Biochemist: A surface crowded with carboxylates is well served by water, and a binder has to compensate for any water it displaces. That is the problem on parvalbumin, where the site combines acidic loops and helices with a little exposed hydrocarbon.

The target sequence is: MVMARSELMLTMAFAGVLTDADIAAALDASKDAGTFDHKKFFKSCGLHGKSADDIKKAFAIIDQDKSGFIEEDELKLFLQNFKSGARVLNDAETKAFLGAGDTDGDGKIGADEFVVLVKAT

The starting minibinder, 69 residues long, is: SILKIQIRQKILRITVAKERLKRVKKKLKNKKLSKKIRKRLKSIIKRAKARIKRYIPMLRELIYAYLNQ

Predicted complex (target, then binder):
């Protein structure tokens, strides 16, 4: 089977946590501007049902600068952690996502807040 | 190539962080902000600057590797 490299972006970081099929389904459901909903995405990609430890593994992938926090500009690029070239979230989607996870109102989401956010959906 | 994809991704992350930085700096021009909100915006600026500073050498290394493959 021959597939384009960019279309078969198997992120080694999600190996053993999320399946490619679940990731693809979640991305397809969120492909149009304004259609991203973090609760729906976490359920579709299978992260909602994972252990806190597995959710923290996903957090570490998203926390690209290893600061221990995910901030608005990182959330804007959330889908690209799952597929290179995935769309950039619009401002409304990004603010809703940040607002749901930023329970302290400090403009960032820590690992524990992220676990709560993923499981609360 | 994988390196070209990684370069494009790093450029985009720097660009979005710079756009965030610009928007937050504009918000700081509002003289009616509370001290608490002002302090939070300054903290966001500091973290965004640090993020860009970490990404730039990563991008430079990727470009070097790409040009020397």

Structural biologist: All the structures and outcomes here are computed predictions, and real binding may differ. Each variant is built on the best design so far, the incumbent, and compared with it.

Biochemist: Take R40K first. In the binder's second helix, Arg40 hydrogen-bonds to the backbone of target Asp104 and Gly105. What does lysine do?

Structural biologist: It gives a better predicted binder, which becomes the incumbent. Lys40 keeps the positive charge and the bond to Gly105, though not the one to Asp104. Its smaller head may suit this loop, but the contacts alone don't explain the gain.

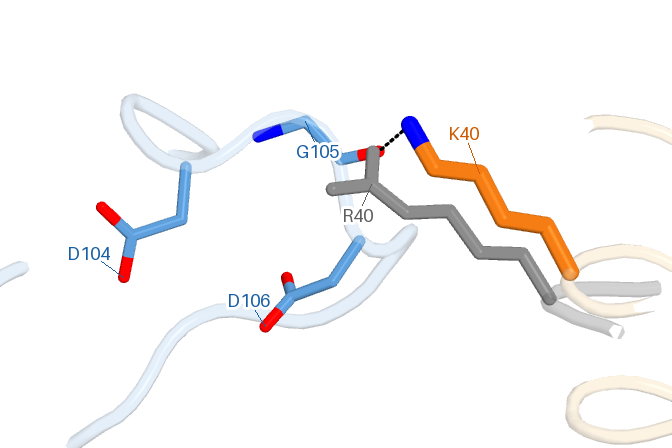
R40K beside target Asp104, Gly105 and Asp106, with the old side chain gray, the new one orange and target residues blue. Only one of the repeated predictions is pictured each time, with dashes for its possible hydrogen bonds; the description keeps to bonds found in a majority of the models.

Biochemist: What about R51I with R54N? Binder Arg51 forms salt bridges with target Asp65, Glu71, Asp73 and Glu74, while binder Arg54 engages both the side chain and backbone of Asp65.

Structural biologist: That is a large predicted loss, and the binder can no longer be placed reliably. Removing positive charge from this acidic cluster is the likely cause, though the pair doesn't separate each substitution's share.

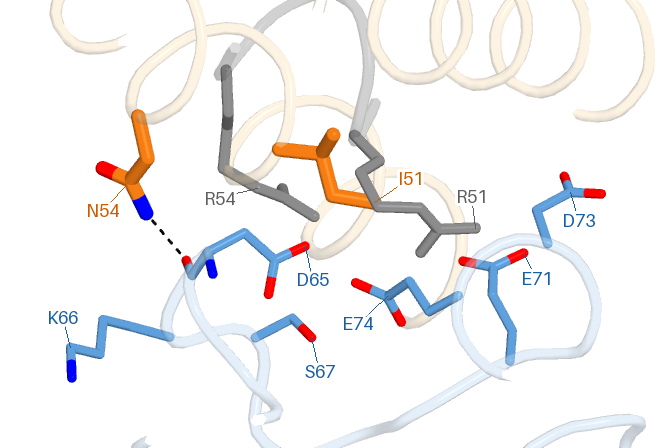
R51I and R54N with target Asp65, Glu71, Asp73 and Glu74.

Biochemist: In the binder's first helix, Arg20 lies against target Glu72 and Asp73 and pairs its charge with Glu72. How does R20Q fare?

Structural biologist: The calculation strongly disfavors it and finds no dependable binding arrangement. Glutamine probably gives up the salt bridge while offering little in exchange.

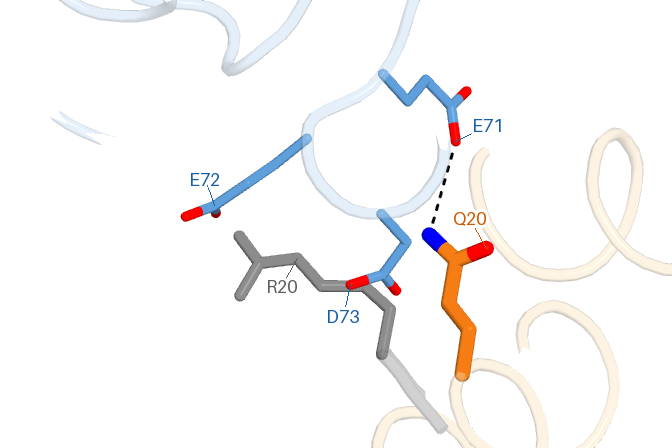
R20Q with target Glu71, Glu72 and Asp73.

Biochemist: And Q9L with L12Q? Binder Gln9 rests against target Ser84, and binder Leu12 against target Leu77.

Structural biologist: Predicted binding is about the same, so the incumbent stays. Leu9 only grazes target Gln80 and Ser84, while Gln12 keeps the Leu77 contact and adds a hydrogen bond to Gln80. That bond may merely repay the cost of taking an amide out of water.

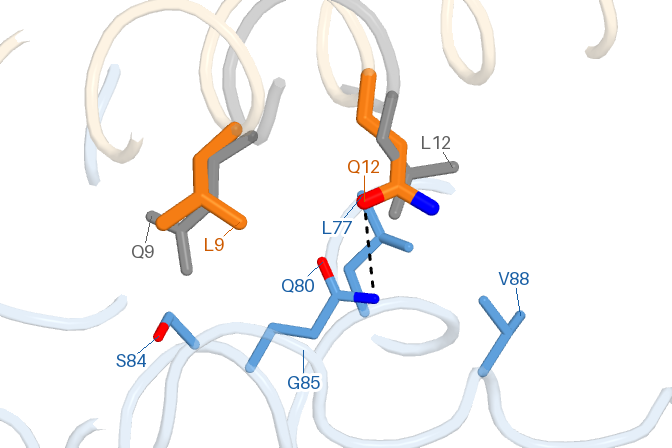
Q9L and L12Q with target Leu77, Gln80 and Ser84.

Biochemist: K40L replaces the binder lysine that bonds to the backbone of target Gly105. What follows?

Structural biologist: A far poorer predicted binder, with no trustworthy placement. Leucine's side chain has neither a hydrogen-bond donor nor a charge, and this acidic loop seems to want at least one of them.

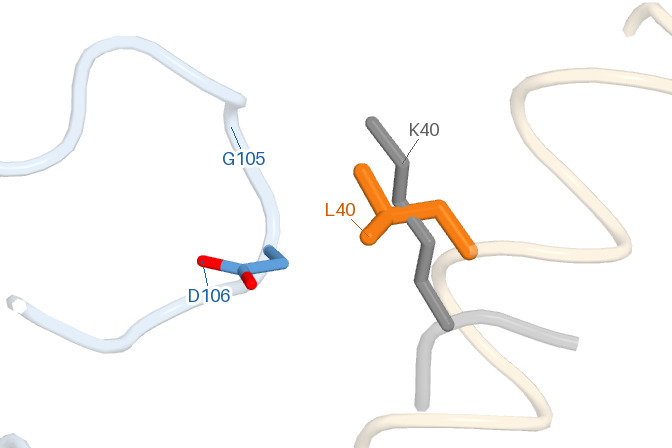
K40L with target Gly105 and Asp106.

Biochemist: Consider R13Y with Y55R. Binder Arg13 lies along target Gln64 and Leu77 and hydrogen-bonds to Asn81; binder Tyr55 touches target Asp65.

Structural biologist: The prediction hardly moves, and neither is kept. Tyr13 contacts target Gln64, Glu74 and Leu77, and Arg55 forms salt bridges with Asp65, Asp73 and Glu74. However, binder Arg20 loses its packing against Asp73, and Arg51 against Asp65 and Glu74. The new arginine may be competing for carboxylates already in use.

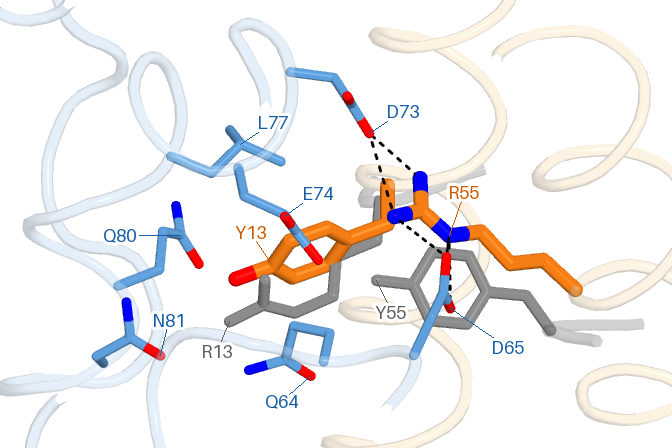
R13Y and Y55R with target Gln64, Asp65, Asp73, Glu74 and Leu77.

Biochemist: How about R20N, at the binder arginine that meets target Glu72 and Asp73?

Structural biologist: The predicted loss is large, and the binder's position becomes uncertain. As with glutamine, a neutral, polar amide appears to replace neither the charge nor the packing of arginine.

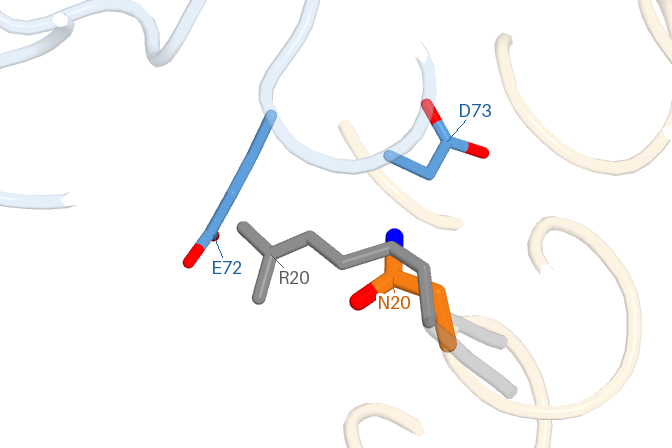
R20N with target Glu72 and Asp73.

Biochemist: L12V and Y55V change the binder's contacts with target Leu77 and Asp65, respectively. What is the result?

Structural biologist: The pair is heavily disfavored by the calculation, and no convincing complex emerges. Valine may be too short to reach these partners, and its branching is less suited to a helix. Either substitution could be responsible.

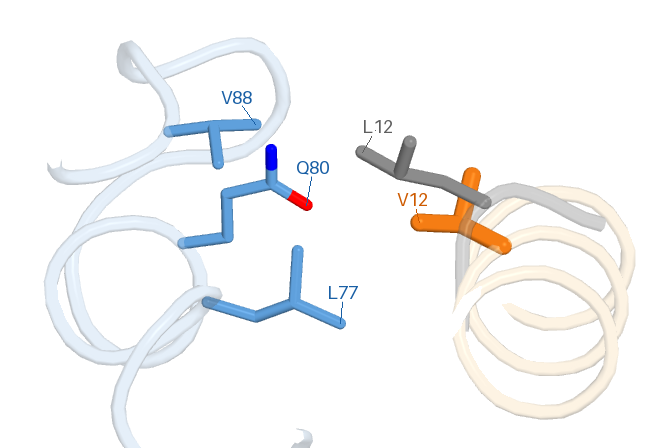
L12V with target Leu77, Gln80 and Val88.

Biochemist: Then L12Y alone, where the binder's leucine meets target Leu77?

Structural biologist: This variant is a much poorer predicted binder, without a reliable pose. Since leucine and glutamine are both accommodated, I suspect the aromatic ring is too bulky for the space.

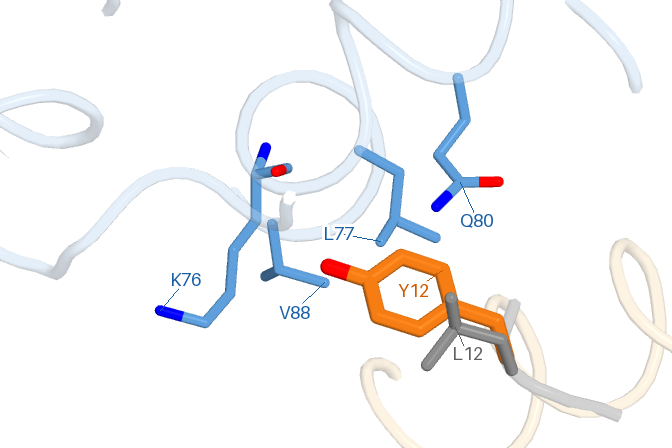
L12Y laid onto the earlier design's pose, with target Lys76, Leu77, Gln80 and Val88.

Biochemist: What does Q9H do? Binder Gln9 sits against target Ser84.

Structural biologist: It brings a large predicted loss. Yet His9 touches target Leu10 and Ser84 and hydrogen-bonds to the serine, and binder Tyr55 gains a hydrogen bond to target Glu74. These contacts don't explain the result; a busier interface need not be a better one.

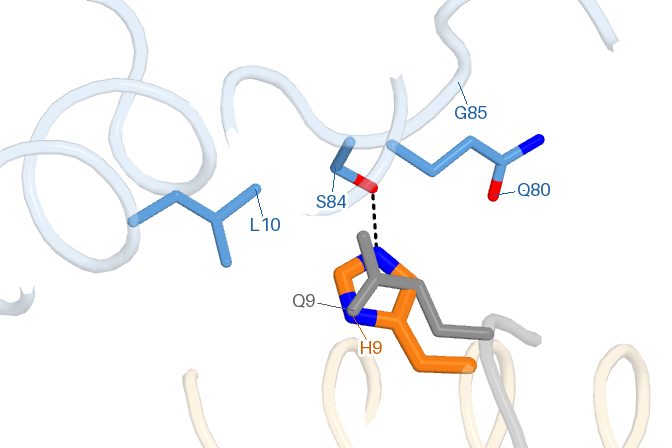
Q9H with target Leu10, Gln80 and Ser84.

Biochemist: R13H replaces the binder arginine that contacts target Gln64, Leu77 and Asn81. How does it compare?

Structural biologist: It is strongly disfavored by the calculation. His13 still meets Gln64 and Leu77 but lacks the hydrogen bond to Asn81. Binder Arg20 gains salt bridges to target Glu71 and Asp73, while binder Arg51 loses its bridge to target Glu74. Shorter and mostly neutral, histidine plausibly lacks useful reach and charge.

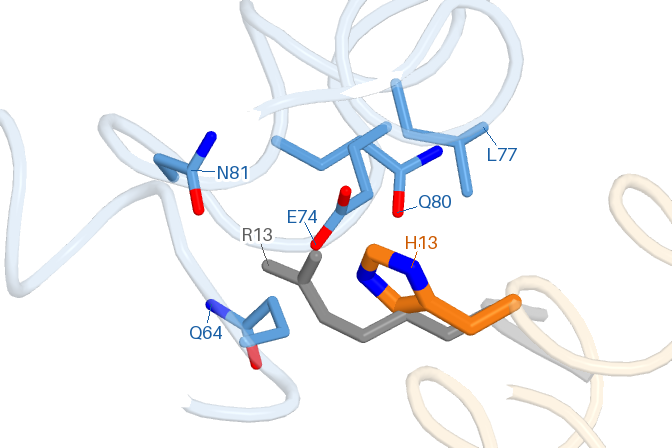
R13H with target Gln64, Glu74, Leu77 and Asn81.

Biochemist: And R51K with Y55N? Binder Arg51 sits among target Asp65, Glu71, Asp73 and Glu74, and binder Tyr55 leans on Asp65.

Structural biologist: Together they make a far poorer predicted binder. Lys51 bridges to Glu71, Asp73 and Glu74 but not Asp65, which Asn55 scarcely reaches. The binder's first helix also changes partners: Arg13, for example, gains target Asp65 and loses Asn81. Arginine's broad guanidinium may span the cluster better than lysine's amine, but Y55N could contribute too.

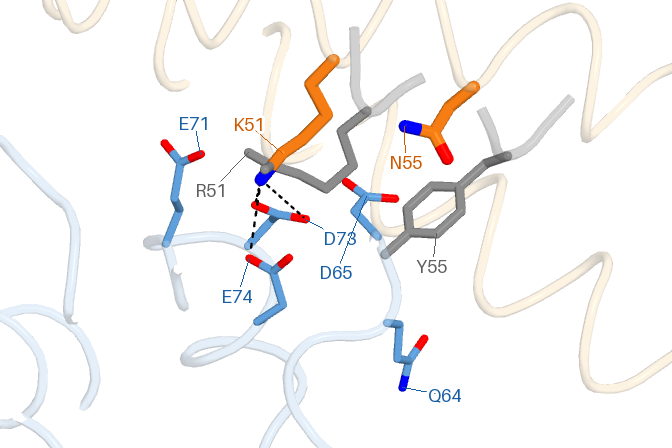
R51K and Y55N with target Asp65, Glu71, Asp73 and Glu74.

Biochemist: With R13L, leucine takes the binder arginine's place beside target Gln64, Leu77 and Asn81. What happens?

Structural biologist: The predicted loss is large, leaving no well-defined complex. Hydrocarbon alone apparently cannot serve this partly polar patch. Tyrosine is tolerated here, but it has a polar tip and comes with Y55R, which may compensate.

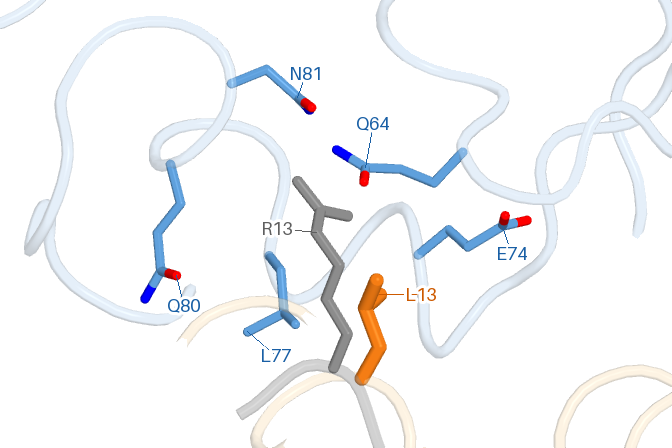
R13L with target Gln64, Leu77 and Asn81.

Biochemist: What of A48I? Ala48, in the binder's second helix, has no persistent contact with the target.

Structural biologist: The calculation favors it, so A48I joins K40 in the incumbent. Ile48 makes no lasting target contact either, so the interface offers no direct explanation. The larger side chain might improve packing within the binder.

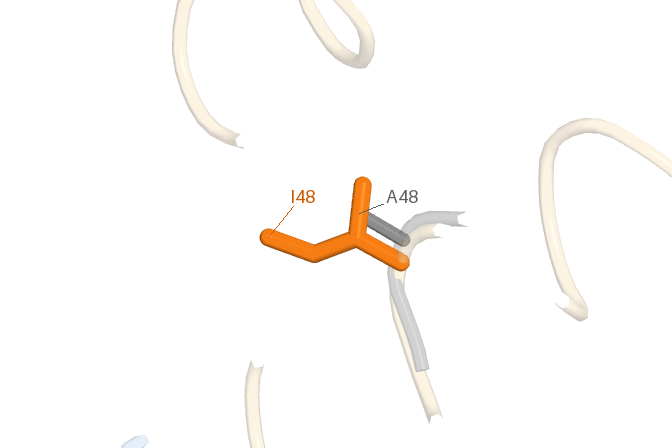
A48I, with no target residue near enough to be drawn.

Biochemist: Now R20V with R23K. Binder Arg20 has its salt bridge to target Glu72 and lies against Asp73, while binder Arg23 only brushes Glu72.

Structural biologist: This is a predicted gain, and both are carried forward. Val20 fits against target Glu72, Asp73 and Lys76, and Lys23 forms salt bridges with Glu72 and Asp91. Binder Ala17 now touches Asp73, although binder Tyr55 leaves target Gln64 and Asp65. Lysine may take over the charge pairing and free position 20 for packing, which would fit the losses with the lone amides. Neither substitution can be credited separately.

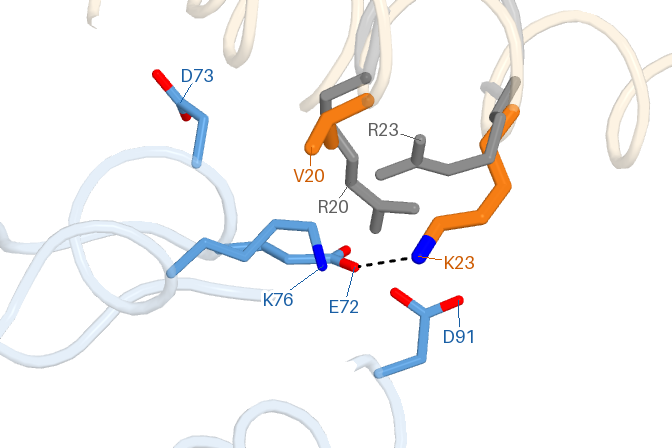
R20V and R23K with target Glu72, Asp73, Lys76 and Asp91.

Biochemist: Given that binder valine's contacts with target Glu72, Asp73 and Lys76, what does V20S do?

Structural biologist: Serine makes a poorer predicted binder, so valine stays. Ser20 touches only Asp73. Binder Tyr55 regains its contacts, but Ala17 loses Asp73 and Lys23 loses its bridge to Glu72. Valine's nonpolar bulk probably helps seat this stretch of helix.

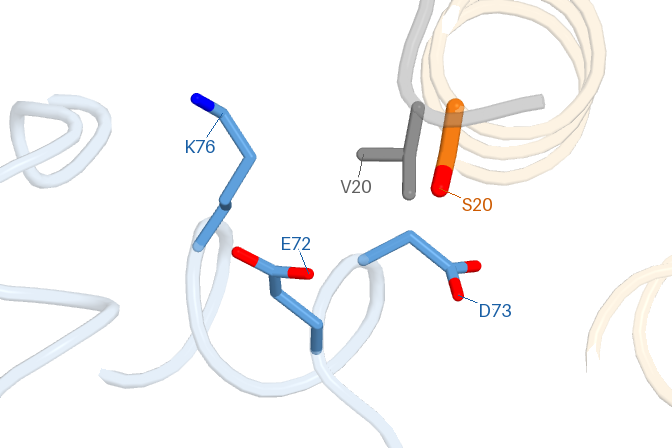
V20S with target Glu72, Asp73 and Lys76.

Biochemist: How does L12Q behave on its own, at the binder's contact with target Leu77?

Structural biologist: The calculation has no clear preference, and Leu12 remains. Gln12 again lies against Leu77 and hydrogen-bonds to target Gln80, while binder Arg54 adds packing against target Asp65. Fit seems to matter more here than strict hydrophobicity.

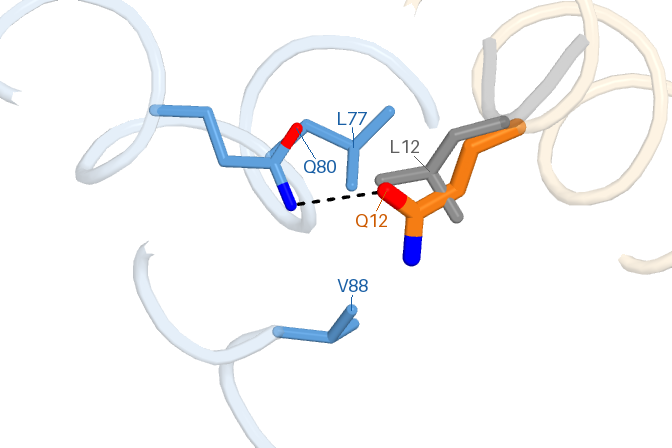
L12Q with target Leu77, Gln80 and Val88.

Biochemist: And R51N, at the binder arginine bridging target Asp65, Glu71, Asp73 and Glu74?

Structural biologist: A large predicted loss results, with no credible docking arrangement. This substitution isolates position 51, and suggests that a short, neutral side chain cannot hold the acidic cluster.

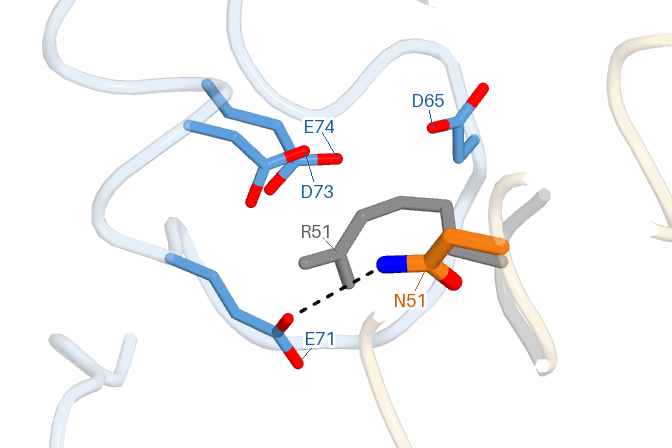
R51N with target Asp65, Glu71, Asp73 and Glu74.

Biochemist: What about K22A? Lys22, in the binder's first helix, has no consistent target partner.

Structural biologist: Predicted binding is essentially unchanged, and the incumbent stands. Ala22 has no regular partner either, which suggests that positive charge counts mainly where it meets the target.

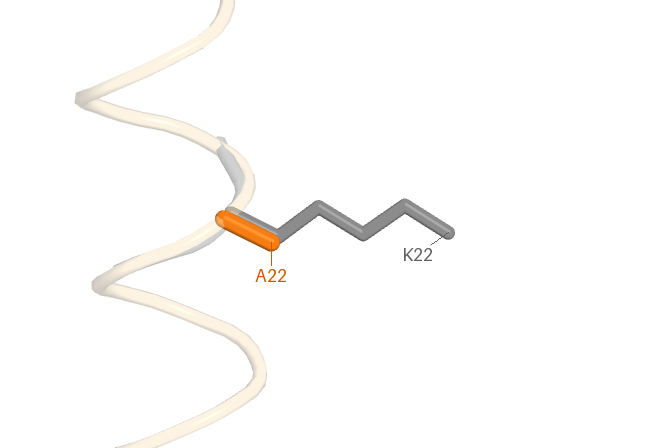
K22A, with no target residue near enough to be drawn.

Biochemist: Which design is best overall?

Structural biologist: The one carrying R20V, R23K, R40K and A48I. It is a far better predicted binder than the starting design, and its interface is modelled with confidence.

Its sequence is: SILKIQIRQKILRITVAKEVLKKVKKKLKNKKLSKKIRKKLKSIIKRIKARIKRYIPMLRELIYAYLNQ

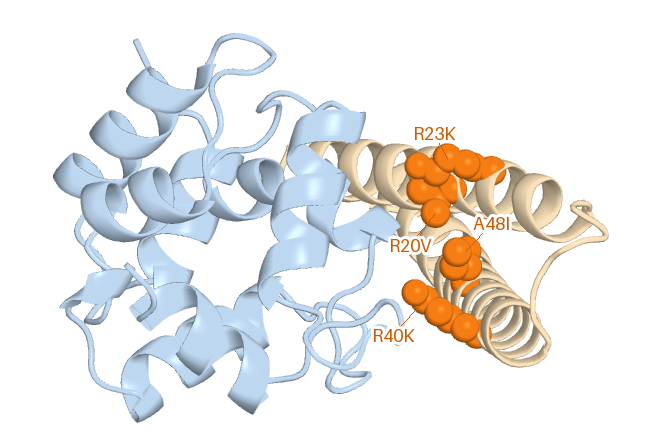
The final complex, with the target pale blue, the binder pale orange and side chains that differ from the start as orange spheres.

Biochemist: So what does parvalbumin want from a binder?

Structural biologist: The predictions favor well-placed positive charges around a compact nonpolar patch. On the binder's second helix, that means Arg51 in the target's cluster of Asp65, Glu71, Asp73 and Glu74, flanked by binder Arg47 at Glu71 and Arg54 at Asp65. They also favor Lys40 for the backbone of target Gly105, and isoleucine over alanine at position 48, outside the direct contacts.

On the first helix, they favor Arg13 reaching target Gln64 and Asn81, and a medium-sized leucine or glutamine at position 12, which shares target Leu77 with binder Val16. Binder Val20 is favored in company with Lys23, which pairs with target Glu72 and Asp91.

They argue against asparagine at binder position 51, leucine at 40, histidine or leucine at 13, tyrosine at 12, histidine at 9, and serine or an amide at 20. An extra hydrogen bond or salt bridge is no guarantee of a predicted gain, so judge each by what happens to the contacts around it.